# Fitting a minibinder to a Pseudomonas Rap1a domain protein

A serine stands out among the methionines, valines and isoleucines at this binding site, offering a hydroxyl group on a largely greasy surface. The target is a Rap1a immunity protein domain-containing protein from Pseudomonas, and the binder is a helical miniprotein of 68 residues.

Target sequence: MKAWIGATAIIGTLASGSAMALDGNGLLSSCQTTIKYSEGDKNVSAFDVGQCTGMVDGVEGAILVLNDSVTSNMKTCYPVAGTTNIQKARIVVKYLQEHPDQLHLPASMLTVIAYMGAFPCKK

Starting binder: LIDVIRTQIPLLKRALDNDDDPKYIRILLVALVVDTAALIGQPPEGDTPEGRRVIREAIEAIERVLNR

All complexes here are modeled, and every binding outcome is a prediction drawn from them, not a measurement.

The serine is target Ser108, which hydrogen-bonds to binder Asp35. That aspartate belongs to binder helix 2, which also lies across target Leu66, Met74 and Val112, with helices 1 and 4 touching the margins. Each step mutates the running best binder, initially the starting design, and is compared with it.

## Step 1

Problem: What follows from Arg26→Ile and Ala31→Trp in helix 2, with Glu45→Ile in helix 3?

Solution: The trio is predicted to be strongly deleterious, and no reliable pose emerges. Originally, Arg26 hydrogen-bonds to target Asn67 and nearby backbone, Ala31 fits against target Ser108 and Met109, and Glu45 has no steady contact. Lost hydrogen bonds or crowding by tryptophan could be responsible, but the mutations are not separated.

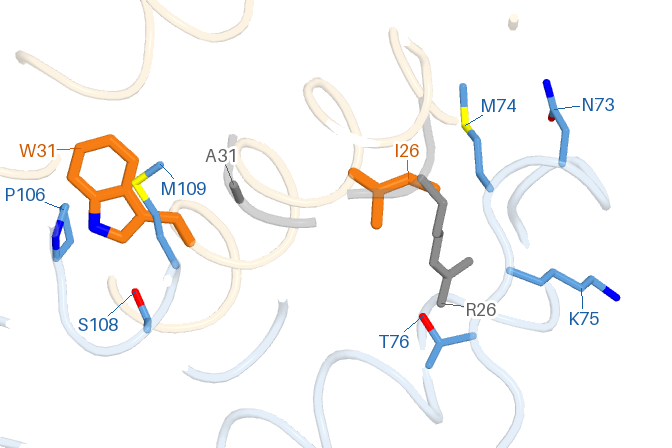
Arg26→Ile and Ala31→Trp near target Met74, Ser108 and Met109, with old side chains gray, new ones orange and target residues blue. Throughout, dashed lines are the polar contacts of just the one model drawn; the text follows the consensus of the predictions, so the two can differ.

## Step 2

Problem: How does the binder fare with Leu1→Met at its N-terminus and Ile25→Met in helix 2?

Solution: It scores below the running best. Position 1 only grazes the target either way, but Met25 gives up the contact Ile25 makes with target Met74. The binder shifts, gaining some helix 2 contacts while helix 4 loses target Ser69 and Met74. Branched isoleucine may brace this edge better than flexible methionine.

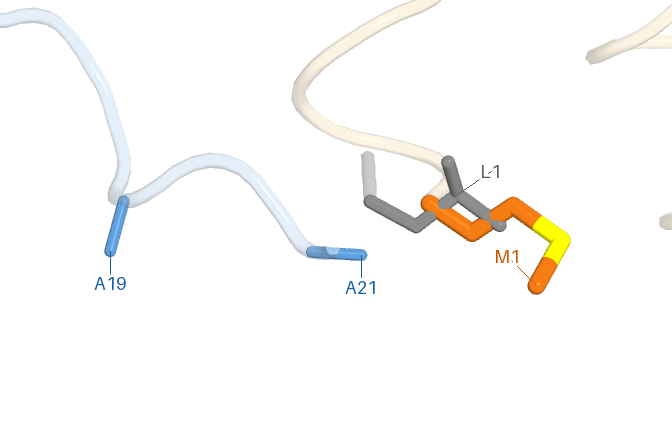
Leu1→Met beside target Ala19 and Ala21.

## Step 3

Problem: What does Gly46→Ser do in helix 3?

Solution: It is predicted to stabilize the complex and joins the running best. Neither residue touches the target steadily, so contacts do not explain the gain. Replacing flexible glycine may help the binder hold its helical shape.

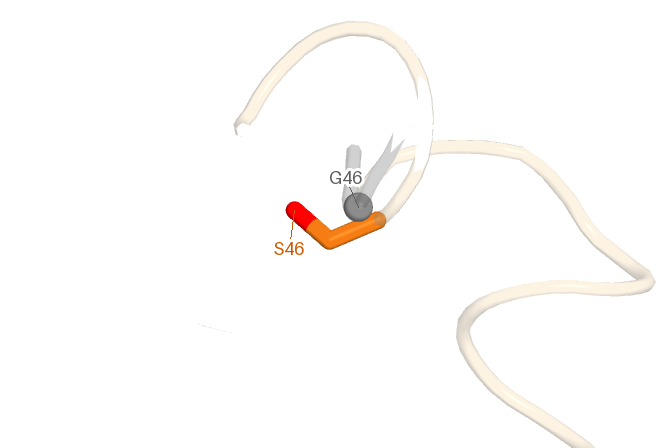
Gly46→Ser, with no target residue close enough to draw.

## Step 4

Problem: What is the effect of Val4→Thr in helix 1?

Solution: The variant is expected to be a much weaker binder and cannot be placed with confidence. Val4 rests against target Leu22 and Pro106. Threonine has a similar shape but replaces a methyl with a hydroxyl, which probably suits this nonpolar patch poorly.

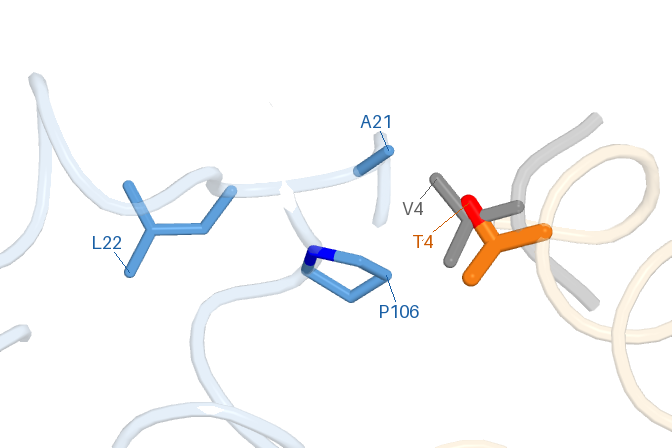
Val4→Thr beside target Ala21, Leu22 and Pro106.

## Step 5

Problem: What happens when Val4→Thr and Arg6→Lys in helix 1 accompany Arg26→Met in helix 2?

Solution: The combination is predicted to destabilize the complex. Thr4 keeps target Pro106 but loses target Leu22, and position 6 has no steady contact. Met26 trades arginine's hydrogen bond, in the running best made to the backbone of target Lys75, for packing against target Leu66, Val70 and Met116. The pose shifts and helix 4 loses contacts. Threonine is a plausible liability, given step 4.

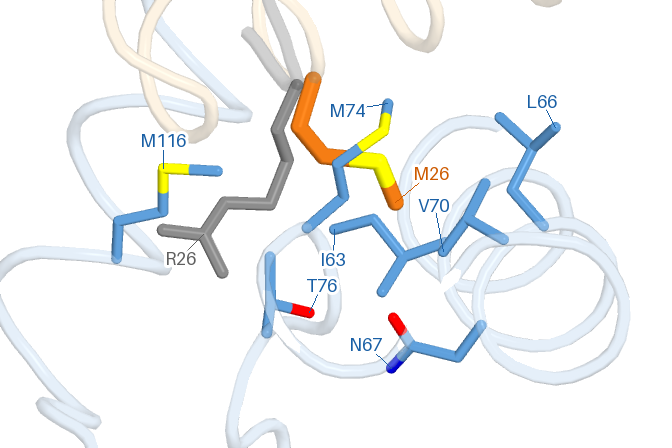
Arg26→Met among target Leu66, Val70, Thr76 and Met116.

## Step 6

Problem: How do Lys23→Arg and Leu29→Phe in helix 2 combine with Val65→Ile in helix 4?

Solution: Together they score below the running best. Arg23 and Phe29 keep their predecessors' partners, target Met116 and Leu66 respectively, while Ile65 loses target Met74. The binder moves, forming new hydrogen bonds but shedding packing on target Ser69 and Asn73. The larger side chains may fit less well, though none can be singled out.

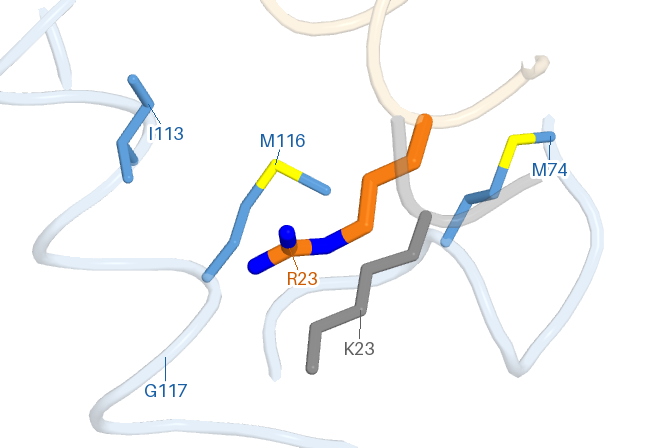
Lys23→Arg near target Met74, Ile113 and Met116.

## Step 7

Problem: What comes of Gln8→Arg in helix 1?

Solution: It is predicted to destabilize the complex severely. Gln8 only skims target Pro106, Ser108 and Met109, whereas Arg8 hydrogen-bonds to that serine. Meanwhile binder Val4 slips from target Pro106 to target Ala21. Placing a long, charged side chain beside this greasy patch may cost more than a hydrogen bond repays.

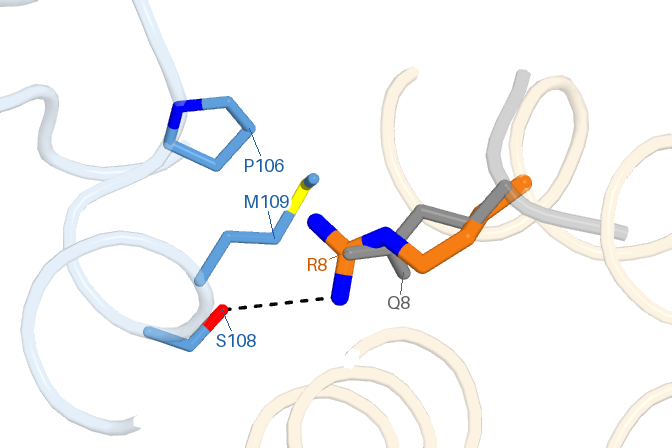
Gln8→Arg beside target Pro106, Ser108 and Met109.

## Step 8

Problem: Helix 2 receives Pro22→Asn, Ile27→Val and Asp35→Thr. What is the result?

Solution: The design scores far below the running best, with no dependable pose. Beforehand, Pro22 touches target Asn73, Ile27 covers target Val112, Ile113 and Met116, and Asp35 bonds to target Ser108. Valine offers less packing surface and threonine lacks the carboxylate, but any of the three mutations could contribute.

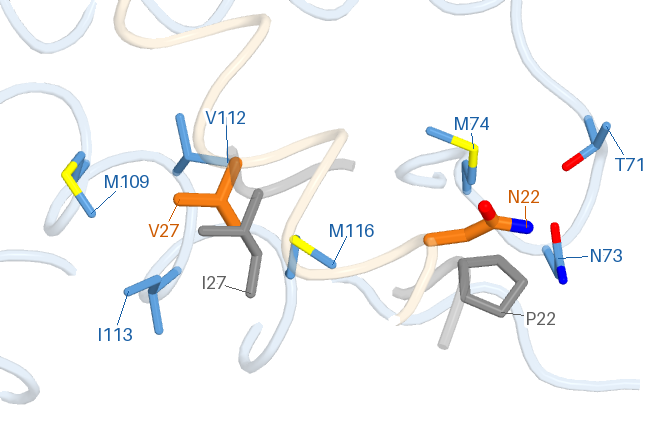
Ile27→Val and Pro22→Asn near target Asn73, Val112, Ile113 and Met116.

## Step 9

Problem: How do Val4→Thr in helix 1 and Arg26→Met in helix 2 perform as a pair?

Solution: The pair is predicted to be deleterious. Thr4 again loses target Leu22, Met26 exchanges a backbone hydrogen bond for hydrophobic packing, and helix 4 loses contacts as the pose shifts. The decline in step 5 therefore does not require Lys6. The penalty is milder than for Thr4 alone, suggesting that Met26 partly compensates.

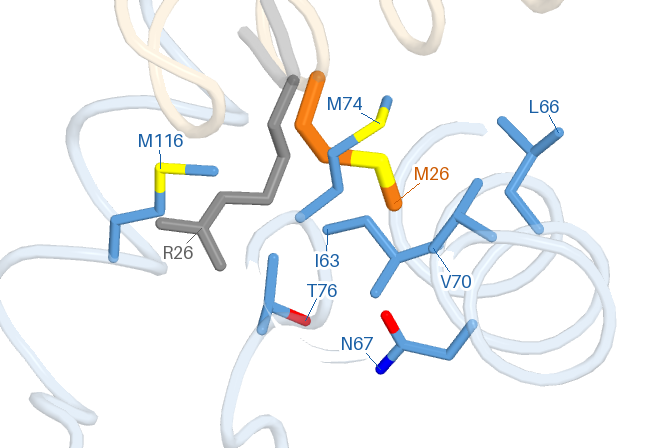
Arg26→Met among target Leu66, Val70, Met74 and Met116.

## Step 10

Problem: Where does Ile9→Thr in helix 1 leave the design?

Solution: The mutation is predicted to be neutral and is not kept. Neither side chain has a steady target partner, and contacts elsewhere change little. Threonine is probably tolerated better here than at position 4 because it lies outside the interface.

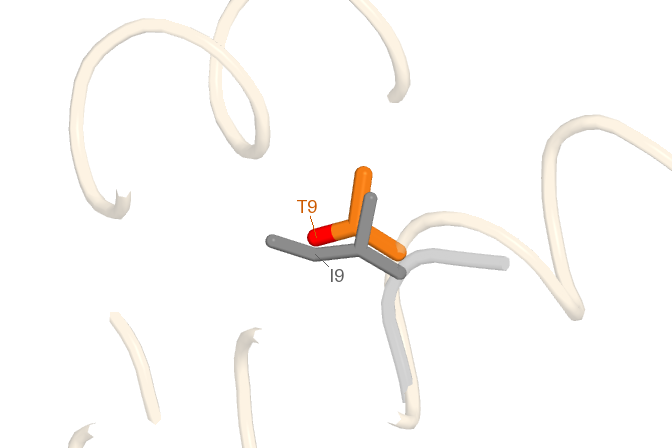
Ile9→Thr, with no target residue within drawing range.

## Step 11

Problem: What does Arg26→Met in helix 2 do alongside Glu45→Leu in helix 3?

Solution: This variant is expected to be a stronger binder and becomes the running best. Met26 gives up the bond to target Lys75, keeps target Met74 and Thr76, and adds target Leu66, Val70 and Met116. As the pose shifts, binder Pro22 and Lys23 reach target Met74, and binder Val30 reaches target Leu66. Flexible, nonpolar methionine plausibly suits this hydrophobic pocket. Position 45 has no steady contact before or after, but leucine favors helices and may share the credit.

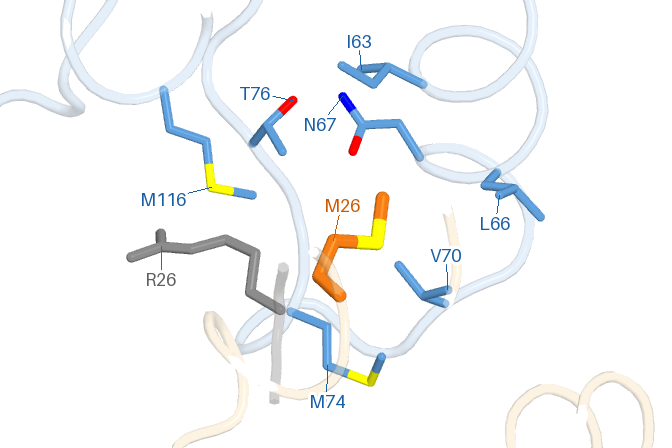
Arg26→Met with target Leu66, Val70, Met74, Thr76 and Met116.

## Step 12

Problem: What follows from Lys23→Arg and Val34→Leu, both in helix 2?

Solution: They are predicted to destabilize the complex greatly. Arg23 loses lysine's packing on target Met74. Leu34 keeps target Val59 but touches target Gly58 in place of Ser108, and contacts with target Ala7, Ile11 and Leu14 disappear elsewhere. Leucine may be too long for valine's niche, although arginine could also be responsible.

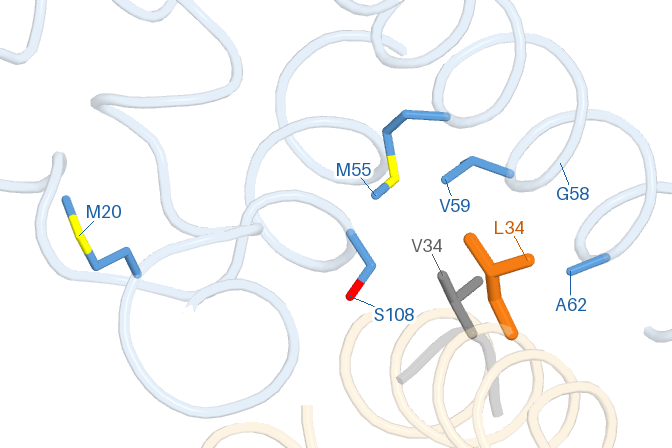
Val34→Leu near target Gly58, Val59 and Ser108.

## Step 13

Problem: How does the design respond to Lys23→Arg, Met26→Phe and Ala38→Val in helix 2?

Solution: It scores far below the running best. Phe26 meets target Ile63 and Leu66 but loses the rest of methionine's pocket. Arg23 moves from target Met74 to Met116, Val38 retains alanine's contact with target Met20, and the binder repositions. A rigid ring may be unable to follow methionine's path, though this step does not isolate it.

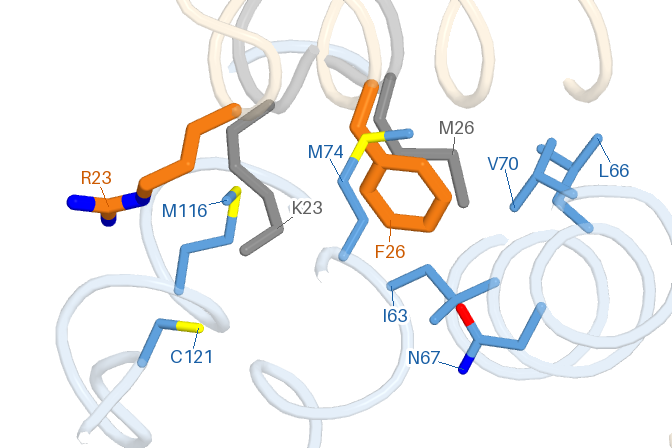
Met26→Phe and Lys23→Arg near target Ile63, Leu66, Met74 and Met116.

## Step 14

Problem: What happens with Ile25→Gln and Val34→Asn in helix 2, plus Ile62→Gln in helix 4?

Solution: A far weaker binder is expected, and its placement is uncertain. In the running best, Ile25 touches target Met74, Val34 touches target Val59 and Ser108, and Ile62 touches target Ala7. All become polar amides, which are probably costly to bury without hydrogen-bond partners.

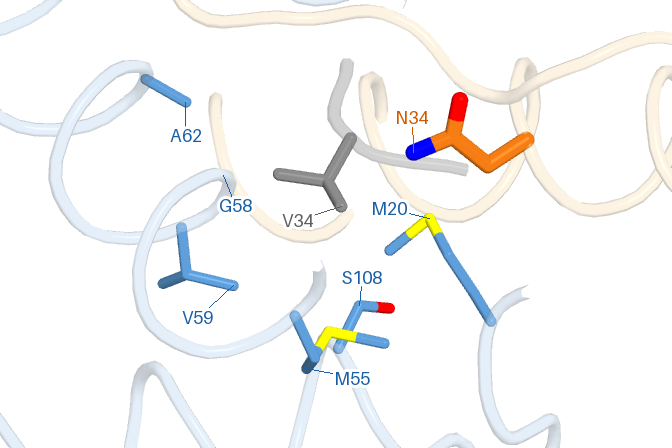
Val34→Asn, overlaid on the earlier design's pose, near target Val59, Ala62 and Ser108.

## Step 15

Problem: What is the effect of Pro10→Ala in helix 1, Ala38→Gln in helix 2 and Val54→Thr in helix 4?

Solution: The set is predicted to be beneficial, and all three are carried forward. Positions 10 and 54 have no steady contacts, Gln38 brushes target Met55 where alanine rested on target Met20, and binder Leu1 gains target Ala21. These contacts explain little; removing a helix-disrupting proline may help. Contacts with target Ala7, Ile11 and Leu14 vanish here too, so their loss alone is unlikely to explain step 12.

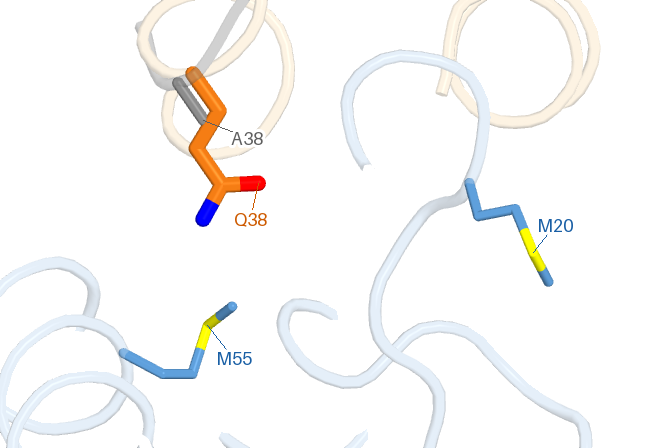
Ala38→Gln beside target Met20 and Met55.

## Step 16

Problem: How do Leu29→Glu and Gln38→Ile in helix 2 fare?

Solution: They are predicted to be highly deleterious. Glu29 still lies against target Leu66, and position 38 still only brushes target Met55, but binder Pro22 loses target Asn73 and Met74. The likelier cause is the carboxylate pressed against a leucine: a contact can persist while its chemistry becomes unfavorable.

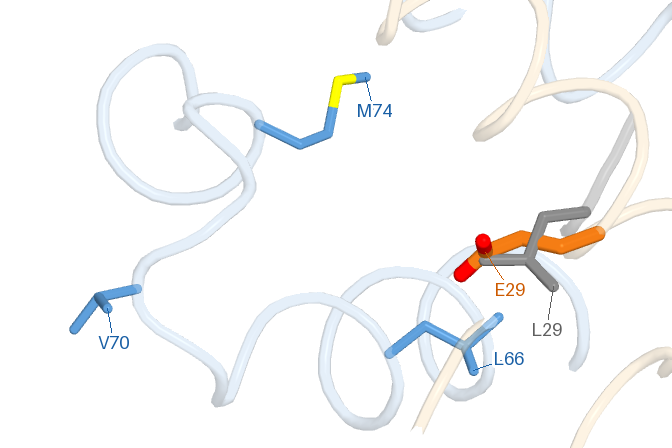
Leu29→Glu near target Leu66, Val70 and Met74.

## Step 17

Problem: What results from N-terminal Leu1→Phe with Pro22→Asp and Val34→Ala in helix 2?

Solution: The variant scores far below the running best. Phe1 rests on target Ala19 but loses the backbone hydrogen bond to it, along with packing on target Ala21. Asp22 keeps proline's contacts and adds a hydrogen bond to target Asn73. Ala34 retains target Val59 but loses target Ser108. Alanine may underfill this niche, though the other mutations could matter too.

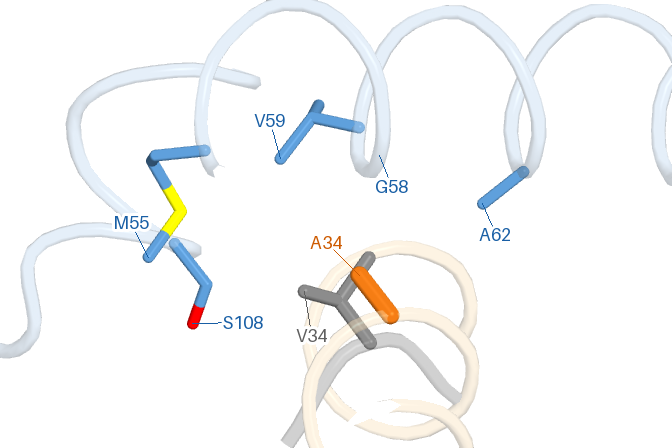
Val34→Ala near target Val59, Ala62 and Ser108.

## What this target wants

The overall best is the design from step 15, which scores far above the start and has a confidently predicted interface. It carries Pro10→Ala, Arg26→Met, Ala38→Gln, Glu45→Leu, Gly46→Ser and Val54→Thr.

Final binder: LIDVIRTQIALLKRALDNDDDPKYIMILLVALVVDTAQLIGQPPLSDTPEGRRTIREAIEAIERVLNR

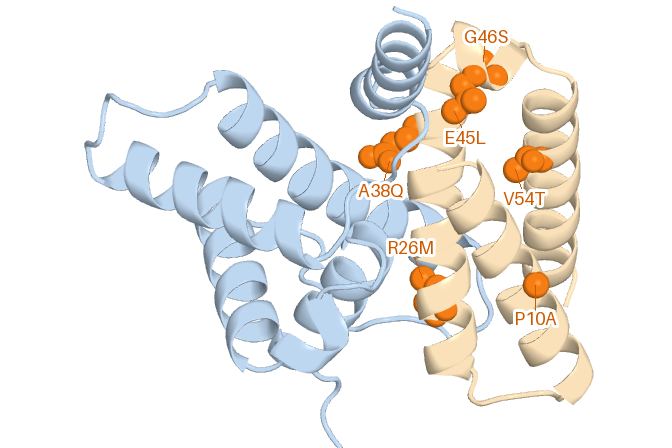
The final complex, with the target pale blue, the binder pale orange and side chains that differ from the start as orange spheres.

The predictions favor a closely fitted hydrophobic face on binder helix 2. Position 26 appears to suit a flexible nonpolar chain reaching target Leu66, Val70, Met74 and Met116. Around it, aliphatic Ile25, Ile27, Leu29, Val30 and Val33 cover target Met74, Val112 and Leu66. Small Ala31 and medium-sized Val34 sit beside target Ser108, while Asp35 supplies its hydrogen bond. At the margins, binder Val4 offers a nonpolar surface to target Pro106, and binder Pro22, Val65 and Leu66 meet the target stretch from Ser69 to Met74.

The predictions disfavor threonine at binder position 4 and arginine at 8, each tested alone. With less certainty, because the mutations come in groups, they disfavor arginine at 23, aromatic rings at 26 or 31, charge at 29, and a larger, smaller or polar replacement for Val34. An added hydrogen bond does not guarantee a predicted gain. Positions away from the interface also deserve attention: replacing a helical glycine is favored on its own, and replacing a helical proline is part of a favored set.